Computed effects of side-chain replacements in a nanobody facing the ribonuclease VapC

The site considered here, on the ribonuclease VapC from Planctomycetota, poses a mixed chemical problem. Basic side chains (K13, R25, R26, K29) sit among aromatic and greasy ones (W14, F15, L28), while a nearby helical stretch offers small residues (G68, S69, A71), acids (E65, E67) and amides (N72, N75). A binder must answer charge, grease and polarity within one footprint. Every structure and every effect on binding given below was computed by a prediction model; none was measured in a laboratory.

Target, VapC: MSDVVVDSSVVAKWFAPEPNSVKARRLLKDVPAAGDRLVILDLAFAEVANAIWNKHRRKLMTRAEAEGSIANLLNSPLHAESAARLLKSAFEIAVKYDRAVYDAMFVALAHDLGIKGVTADEPLYNTTHADFPQIMLLRNWP

The starting binder was a nanobody, numbered sequentially like the target. In its CDR1, E30 and D31 formed salt bridges with the target's K29, and Y33 packed on F15. Its CDR2 lay largely over L28, K29 and N72, and in CDR3, F98 packed against A16, P17 and R25.

Starting binder: EVQLVESGGGLVQAGGSLRLSCVASGIDLEDEYLAWYRQPPGNERDWVATIIVSIVAYADSVKGRFTVSRDNAKNTLYLQMNSLEPEDTATYYCWDQFQNIWGQGTLVTVSS

Predicted structure:
């Protein structure tokens, strides 16, 4: 097993009972157990925090539950990479595939590092997988 | 079916220690999102600590005094509480977020 890039759609599932949360927790267990790293963009922390905040705002989490989730996010075994260094390549991907730059940055990171990228964003996978075969859907994680 | 059973609560003098246990059945604790919450008398439940797989986080009010650990062979989650203060008086609950299952709670009373 190698280092694995994950995006905010995968990490958010650690903190909520959602479809494929079991697969997301298996990633959290298996990759570090193999001695490898879970790699994420630094900006994805804000994206996950926003997902947690939105669940609280929608009354799907209490204040205490949301605060606990933020604390667990900060203690997660995530290796952060700078989004800024990928900006040019991410912009080219965003233009080519008509995707938001922040989604394209995930693809750019996996490509730059030459490693698998796991996402729960099916539209992102469907539009990019043919040219970036290292991109994998979370539901297909073994 | 999933069940969580807390034990280990009781009366303790300020400055003392207690270890709470949460024994799970119907699930393997290793793979679950488990938390300790507490409900002080007349108040809402407050978050104390959470363990997700290998990640542990603590509320600021308990950091350095409380420690979460897990014994997978016994399928048991522990909360070691040291340097207890009267403000720690509460019913303590174990919670599995993904199953949305709470234990029945164990009362901790810290006297001054």
């Amino acid at each position: 097993m190698s280092d694995v890039v994950v995006d905010s759609s995968v990490v958010a599932k650690w903190f909520a009972p959602e479809p494929n949360s079991v697969k997301a927790r298996r990633l959290l267990k298996d990759v570090p157990a193999a001695g490898d790293r879970l790699v994420i963009l630094d900006l994805a922390f804000a994206e996950v925090a926003n997902a947690i905040w939105n669940k609280h705002r929608r009354k799907l989490m209490t204040r205490a539950e949301a605060e606990g989730s933020i604390a667990n996010l900060l203690n997660s075994p995530l290796h952060a990479e700078s989004a800024a260094r990928l900006l040019k390549s991410a912009f080219e991907i965003a233009v080519k595939y008509d995707r938001a730059v922040y989604d394209a940055m995930f693809v750019a990171l996996a490509h730059d590092l030459g490693i698998k990228g796991v996402t729960a964003d099916e539209p992102l996978y469907n539009t990019t997988h043919a040219d970036f075969p290292q991109i994998m859907l979370l539901r297909n994680w073994p | 079916e999933v069940q969580l059973v807390e034990s280990g609560g009781g009366l303790v003098q300020a400055g003392g220690s207690l270890r709470l246990s949460c024994v799970a059945s119907g699930i393997d604790l290793e793979d679950e999102y488990l938390a300790w919450y507490r409900q002080p008398p007349g108040n809402e439940r407050d978050w104390v600590a959470t363990i997700i797989v290998s990640i542990v986080a603590y509320a600021d009010s308990v950091k350095g005094r409380f420690t979460v650990s897990r014994d997978n062979a016994k399928n048991t989650l522990y909360l070691q509480m040291n340097s207890l203060e009267p403000e720690d008086t509460a019913t303590y609950y174990c919670w599995d977020q993904f199953q949305n299952i709470w234990g029945q709670g164990t009362l901790v009373t810290v006297s001054s």

The first candidate combined V to W at position 53 with F to M at position 98. In CDR2, V53 had packed on the target's L28 and K29; in CDR3, F98 had covered A16, P17 and R25. Together the replacements were predicted to weaken affinity for the target severely, and the starting design was kept. The model found no placement it could trust, so no new contacts can be described, and the two effects cannot be separated.

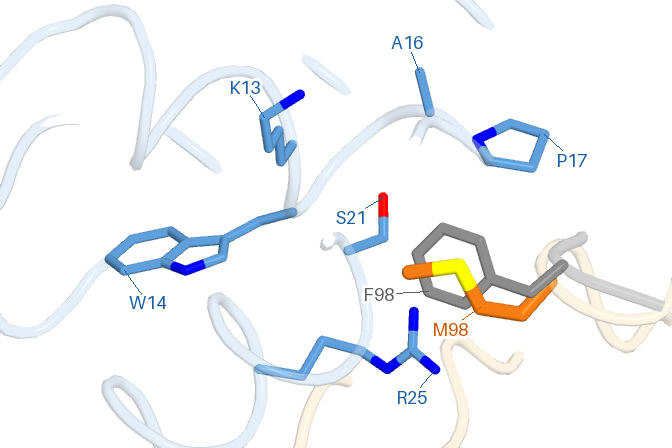
Close-up of F98M laid onto the earlier design's pose, with the old side chain gray, the new one orange and the target's K13, W14, A16, P17, S21 and R25 blue. These views use one predicted model apiece and draw its polar contacts as dashes; the description keeps to bonds found in a majority of the models.

The second candidate carried D to E at position 31 in CDR1 and Q to K at position 97 in CDR3. D31 had bonded through its backbone to the target's R25 and formed a salt bridge with K29; the side chain of Q97 had hydrogen-bonded to the backbone of F15. With the starting design as the baseline, the pair was predicted to raise affinity, and it was carried forward. E31 kept both earlier contacts and added a salt bridge with R26, while K97 kept its bond to F15. The longer acid probably served the basic cluster better, though the share due to K97 is unknown.

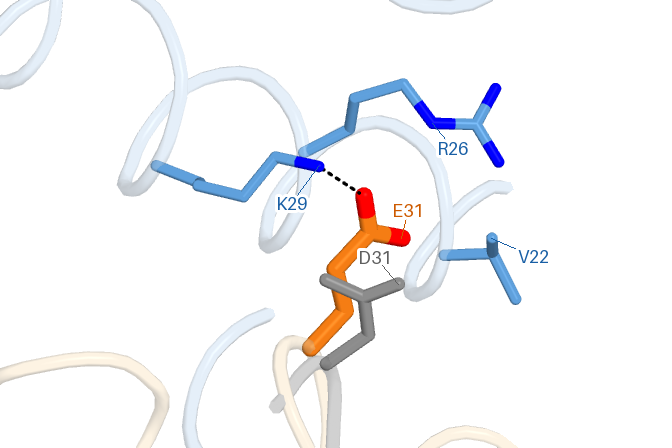
Close-up of D31E with the target's V22, R26 and K29.

Next came Y to W at position 33 in CDR1 with V to L at position 56 in CDR2. Y33 had packed on the target's F15 and hydrogen-bonded to S69; V56 had bonded through its backbone to N75. Were the binder to take on both, the predicted result would be a large loss of binding, so neither was kept. W33 still packed on F15 but lost the bond to S69, L56 hardly reached N75, and K97 lost its bond to F15. The bulkier W may have disturbed its neighbours.

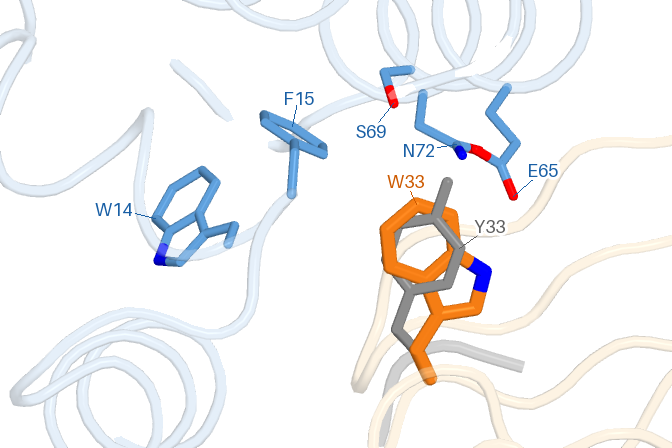
Close-up of Y33W with the target's W14, F15, E65, S69 and N72.

The following candidate joined E to D at position 30 in CDR1 with T to H at position 50 in CDR2. E30 had packed on the target's K29, and T50 on N72. With both applied, contact with the target was predicted to strengthen, and this became the best design so far. D30 formed a salt bridge with K29. H50 packed on E65 and G68 and bonded through its backbone to N72, while W47 in the framework gained contact with A64 and E67. The larger, polar H probably suits the surface around E65 better than T, but its effect was not isolated.

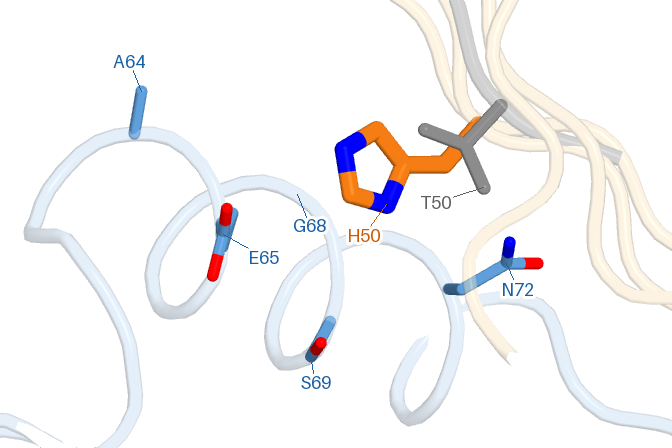
Close-up of T50H with the target's A64, E65, G68, S69 and N72.

A to F at position 57 in CDR2 was then tried with F to L at position 98. A57 had packed on the target's A71 and N72; F98 now touched W14, F15, A16, P17, S21 and R25. The pair was predicted to weaken affinity greatly and was dropped. Again the model gave no reliable placement. F57 may be too large for the space over A71 and N72, but L98 could equally be at fault.

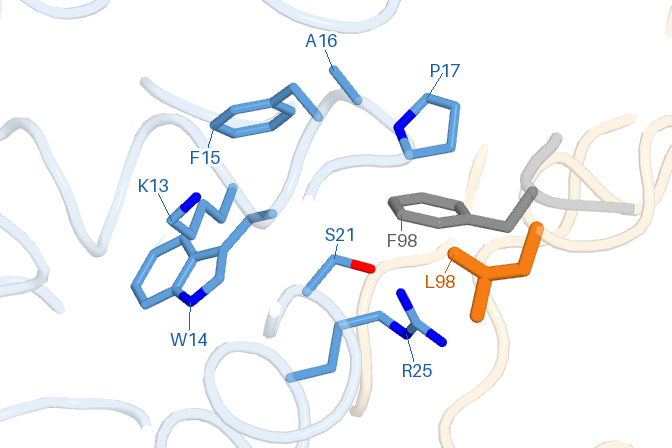
Close-up of F98L laid onto the earlier design's pose, with the target's K13, W14, F15, A16, P17, S21 and R25.

Another candidate changed E to N at position 31 and I to T at position 55 in CDR2. E31 had held salt bridges with the target's R26 and K29 beside its backbone bond to R25, and I55 had packed on N75, S76 and P77. Against the best design so far, the pair was predicted to lower affinity by a wide margin, and it was set aside. N31 kept the backbone bond but lost both salt bridges, and T55 packed only on N75, with a new backbone bond to N72. Lost charge and lost greasy surface are both plausible causes.

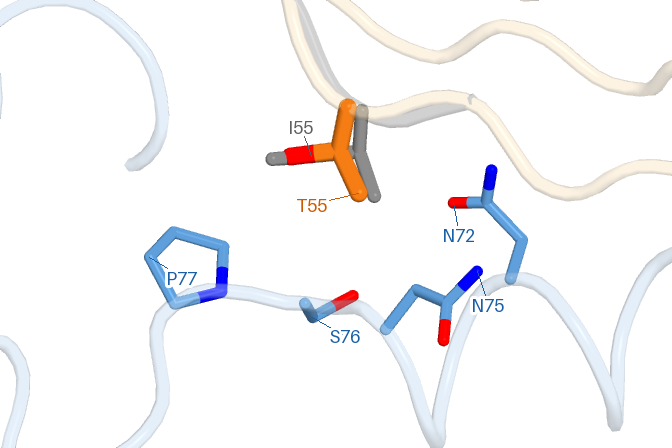
Close-up of I55T with the target's N72, N75, S76 and P77.

I to V at position 55 was next paired with K to L at position 97. I55 packed on the target's N75, S76 and P77; the side chain of K97 packed on F15 and hydrogen-bonded to S69 and to the backbone of F15. Were both adopted, a large loss of binding would be expected, and the design stayed unchanged. V55 kept its contacts, whereas L97 kept only the packing on F15. Since L cannot form side-chain hydrogen bonds, position 97 is the likelier source of the loss, though this was not tested alone.

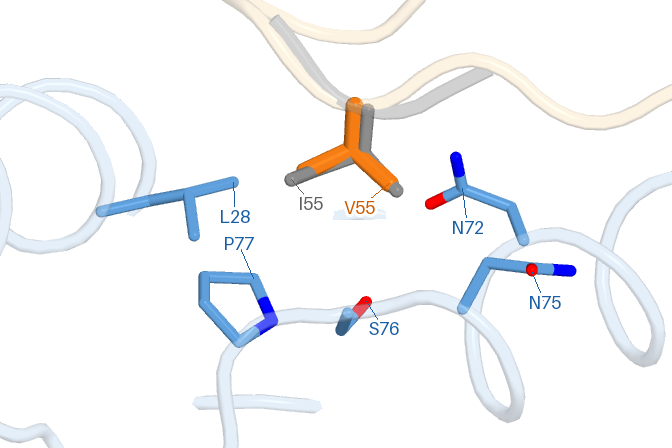
Close-up of I55V with the target's L28, N72, N75, S76 and P77.

The next candidate held Y to F at position 33 and K to Q at position 97. Y33 had packed on the target's W14 and F15, and K97 had the contacts just described. With both in place, contact with the target was predicted to weaken greatly, and neither replacement was retained. F33 kept F15 but left W14, Q97 only grazed F15 and S69, and H50 lost its contact with E65 and its bond to N72. The shorter, uncharged Q may have reached the target less well than K.

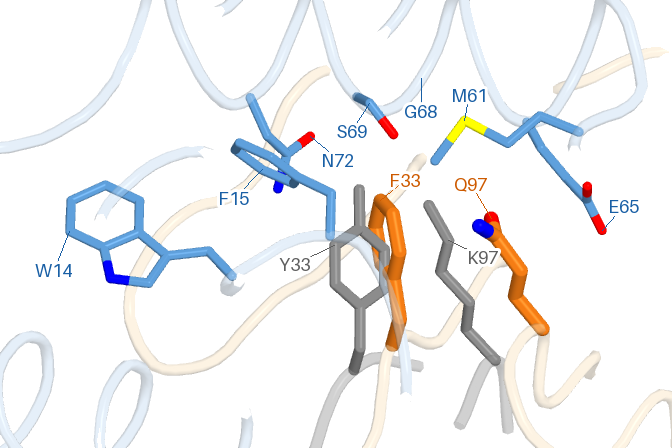
Close-up of Y33F and K97Q with the target's W14, F15, M61, E65, G68, S69 and N72.

Y to H at position 33 was then combined with V to Q at position 56. Y33 had packed on the target's W14 and F15, and the backbone of V56 had bonded to N75. The pair was predicted to weaken affinity plainly, and it was not kept. H33 made only slight contact with W14 and N72. Q56 retained the backbone bond, but H50 again lost E65 and its bond to N72. The contacts do not show which replacement was responsible.

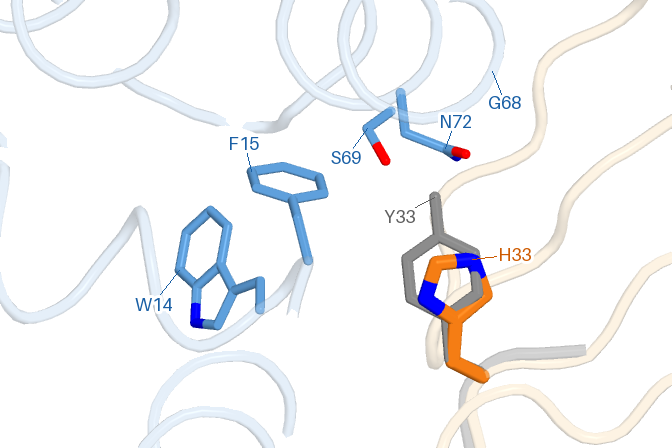
Close-up of Y33H with the target's W14, F15, G68, S69 and N72.

I to V at position 52 in CDR2 was tried with V to L at position 56. I52 had packed on the target's W14, R25 and L28, and V56 had its backbone bond to N75. Relative to the best design so far, affinity was predicted to stay at about the same level, so the existing design stood. V52 packed on N72 instead, L56 kept the bond, and I55 gained L28 while H50 lost its bond to N72. These gains and losses may have roughly cancelled.

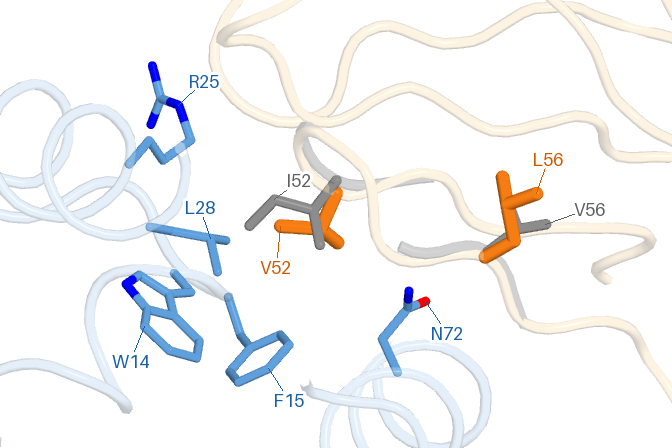
Close-up of I52V and V56L with the target's W14, F15, R25, L28 and N72.

A further candidate had E to R at position 32 in CDR1 and V to Q at position 56. E32 had only brushed the target's R25, and V56 had bonded to N75 through its backbone. Taking on both was predicted to bring a loss of binding, and they were discarded. R32 found no lasting contact, Q56 kept its bond, and K97 lost its bond to F15. Placing a positive charge near R25 was probably unfavorable, though Q56 may have contributed.

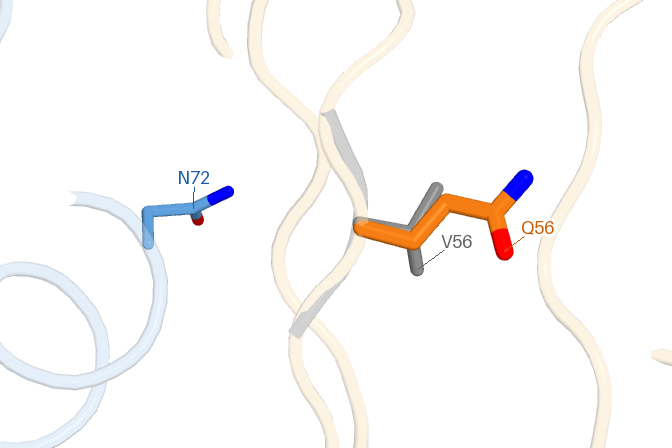
Close-up of V56Q with the target's N72.

V to A at position 53 was tested alone. V53 had packed on the target's L28 and K29. With this replacement, contact with the target was predicted to persist almost unchanged, and V53 was retained. A53 still packed on both residues, I55 gained contact with L28, and the side chain of Y37 bonded to the backbone of E65. A small greasy side chain appears sufficient here.

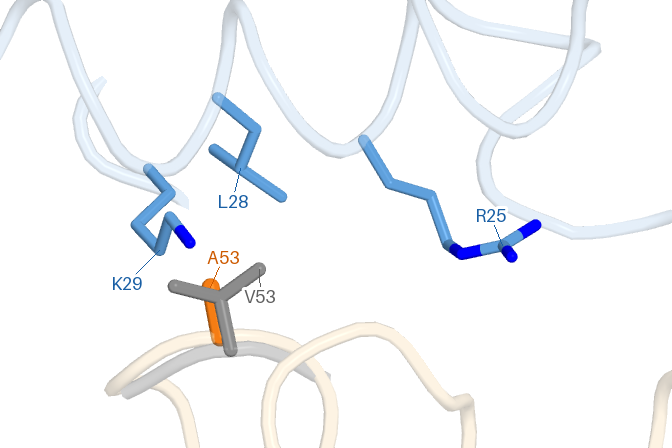
Close-up of V53A with the target's R25, L28 and K29.

D to N at position 30 was then joined with F to Q at position 98. D30 had a salt bridge with the target's K29, and F98 packed on W14, F15, A16, P17, S21 and R25. The pair was predicted to leave affinity about as it was, and was not carried forward. N30 scarcely met K29. Q98 kept packing only on P17 but hydrogen-bonded to S21 and R25, which may have made up for the lost packing.

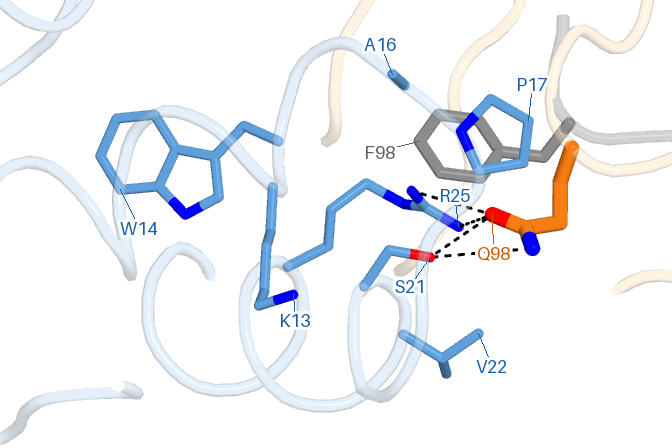
Close-up of F98Q with the target's K13, W14, A16, P17, S21, V22 and R25.

Y to G at position 33 was also tested alone. Y33 had packed on the target's W14 and F15. With the best design so far as the baseline, the replacement was predicted to raise affinity, and it was carried forward. G33 itself barely met R25, but I52 now packed on N72, V53 on R25 and I55 on L28. Removing the large side chain may have let CDR2 settle more favorably.

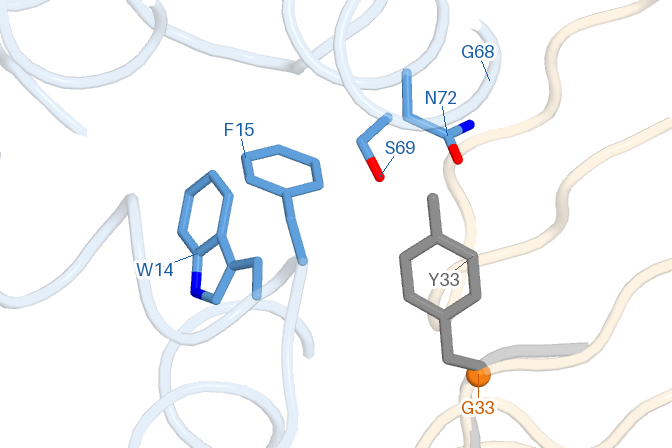
Close-up of Y33G with the target's W14, F15, G68, S69 and N72.

On this new background, E to D at position 31 was paired with V to I at position 56. E31 had salt bridges with the target's R26 and K29 and a backbone bond to R25; V56 had its backbone bond to N75. Were the binder to take on both, essentially no change in binding would be expected, and the design was left as it was. Both backbone bonds survived, but D31 lost both salt bridges. The contacts do not explain why this cost so little.

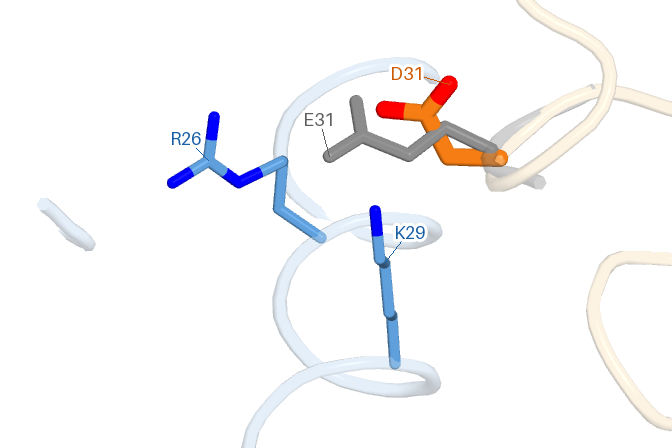
Close-up of E31D with the target's R26 and K29.

E to D at position 31 returned, now with F to L at position 98. E31 had the contacts just described, and F98 packed on the target's W14, A16, P17, S21 and R25. With both applied, contact with the target was predicted to weaken greatly, and they were rejected. D31 kept its salt bridge with K29 but not R26, L98 lost W14 and S21, and E32 lost a salt bridge with R25. Because E31D had been nearly neutral beside V56I, F98L is the stronger suspect.

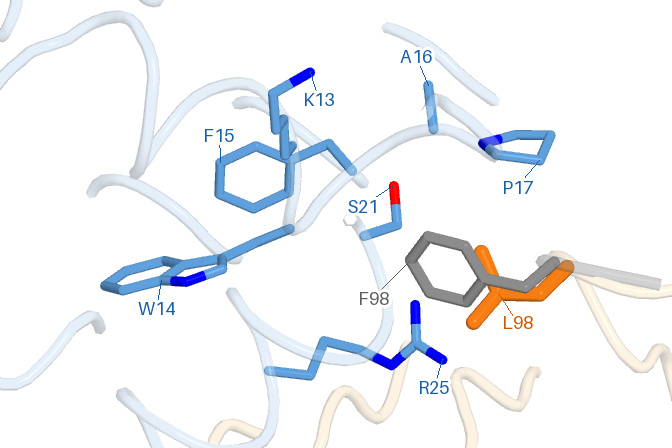
Close-up of F98L with the target's K13, W14, F15, A16, P17, S21 and R25.

The best design overall was therefore the one completed by Y33G, which also carries E30D, D31E, T50H and Q97K. Its predicted affinity is much higher than that of the starting binder.

Final binder: EVQLVESGGGLVQAGGSLRLSCVASGIDLDEEGLAWYRQPPGNERDWVAHIIVSIVAYADSVKGRFTVSRDNAKNTLYLQMNSLEPEDTATYYCWDKFQNIWGQGTLVTVSS

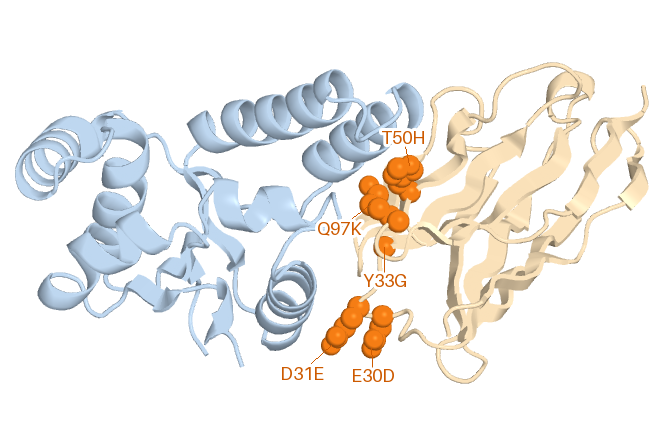
The whole final complex, with the target pale blue, the binder pale orange and the side chains that differ from the start shown as orange spheres.

For this target, the predictions favor acidic side chains in CDR1 facing R25, R26 and K29. E at position 31 was favored over N, with D sometimes tolerated; position 32 should probably not be basic, and the charge at position 30 seems less critical. Position 33 is best left small: G helped on its own, while W, F and H all accompanied losses. In CDR2, H at position 50 is favored near E65 and G68, and a greasy side chain is favored at position 52. Position 53 tolerates A. Position 55 is safest as I, since T and V appeared only in losing pairs, and position 57 is safest as a small A. Position 56 works through its backbone; I and L were each tolerated in one pairing, while Q appeared only in weaker candidates. In CDR3, K at position 97 is favored for its bonds to F15 and S69, and F at position 98 for its broad packing from W14 to R25. There, Q was tolerated in one pairing, but M and L are best avoided. Where replacements were made together, these preferences remain provisional.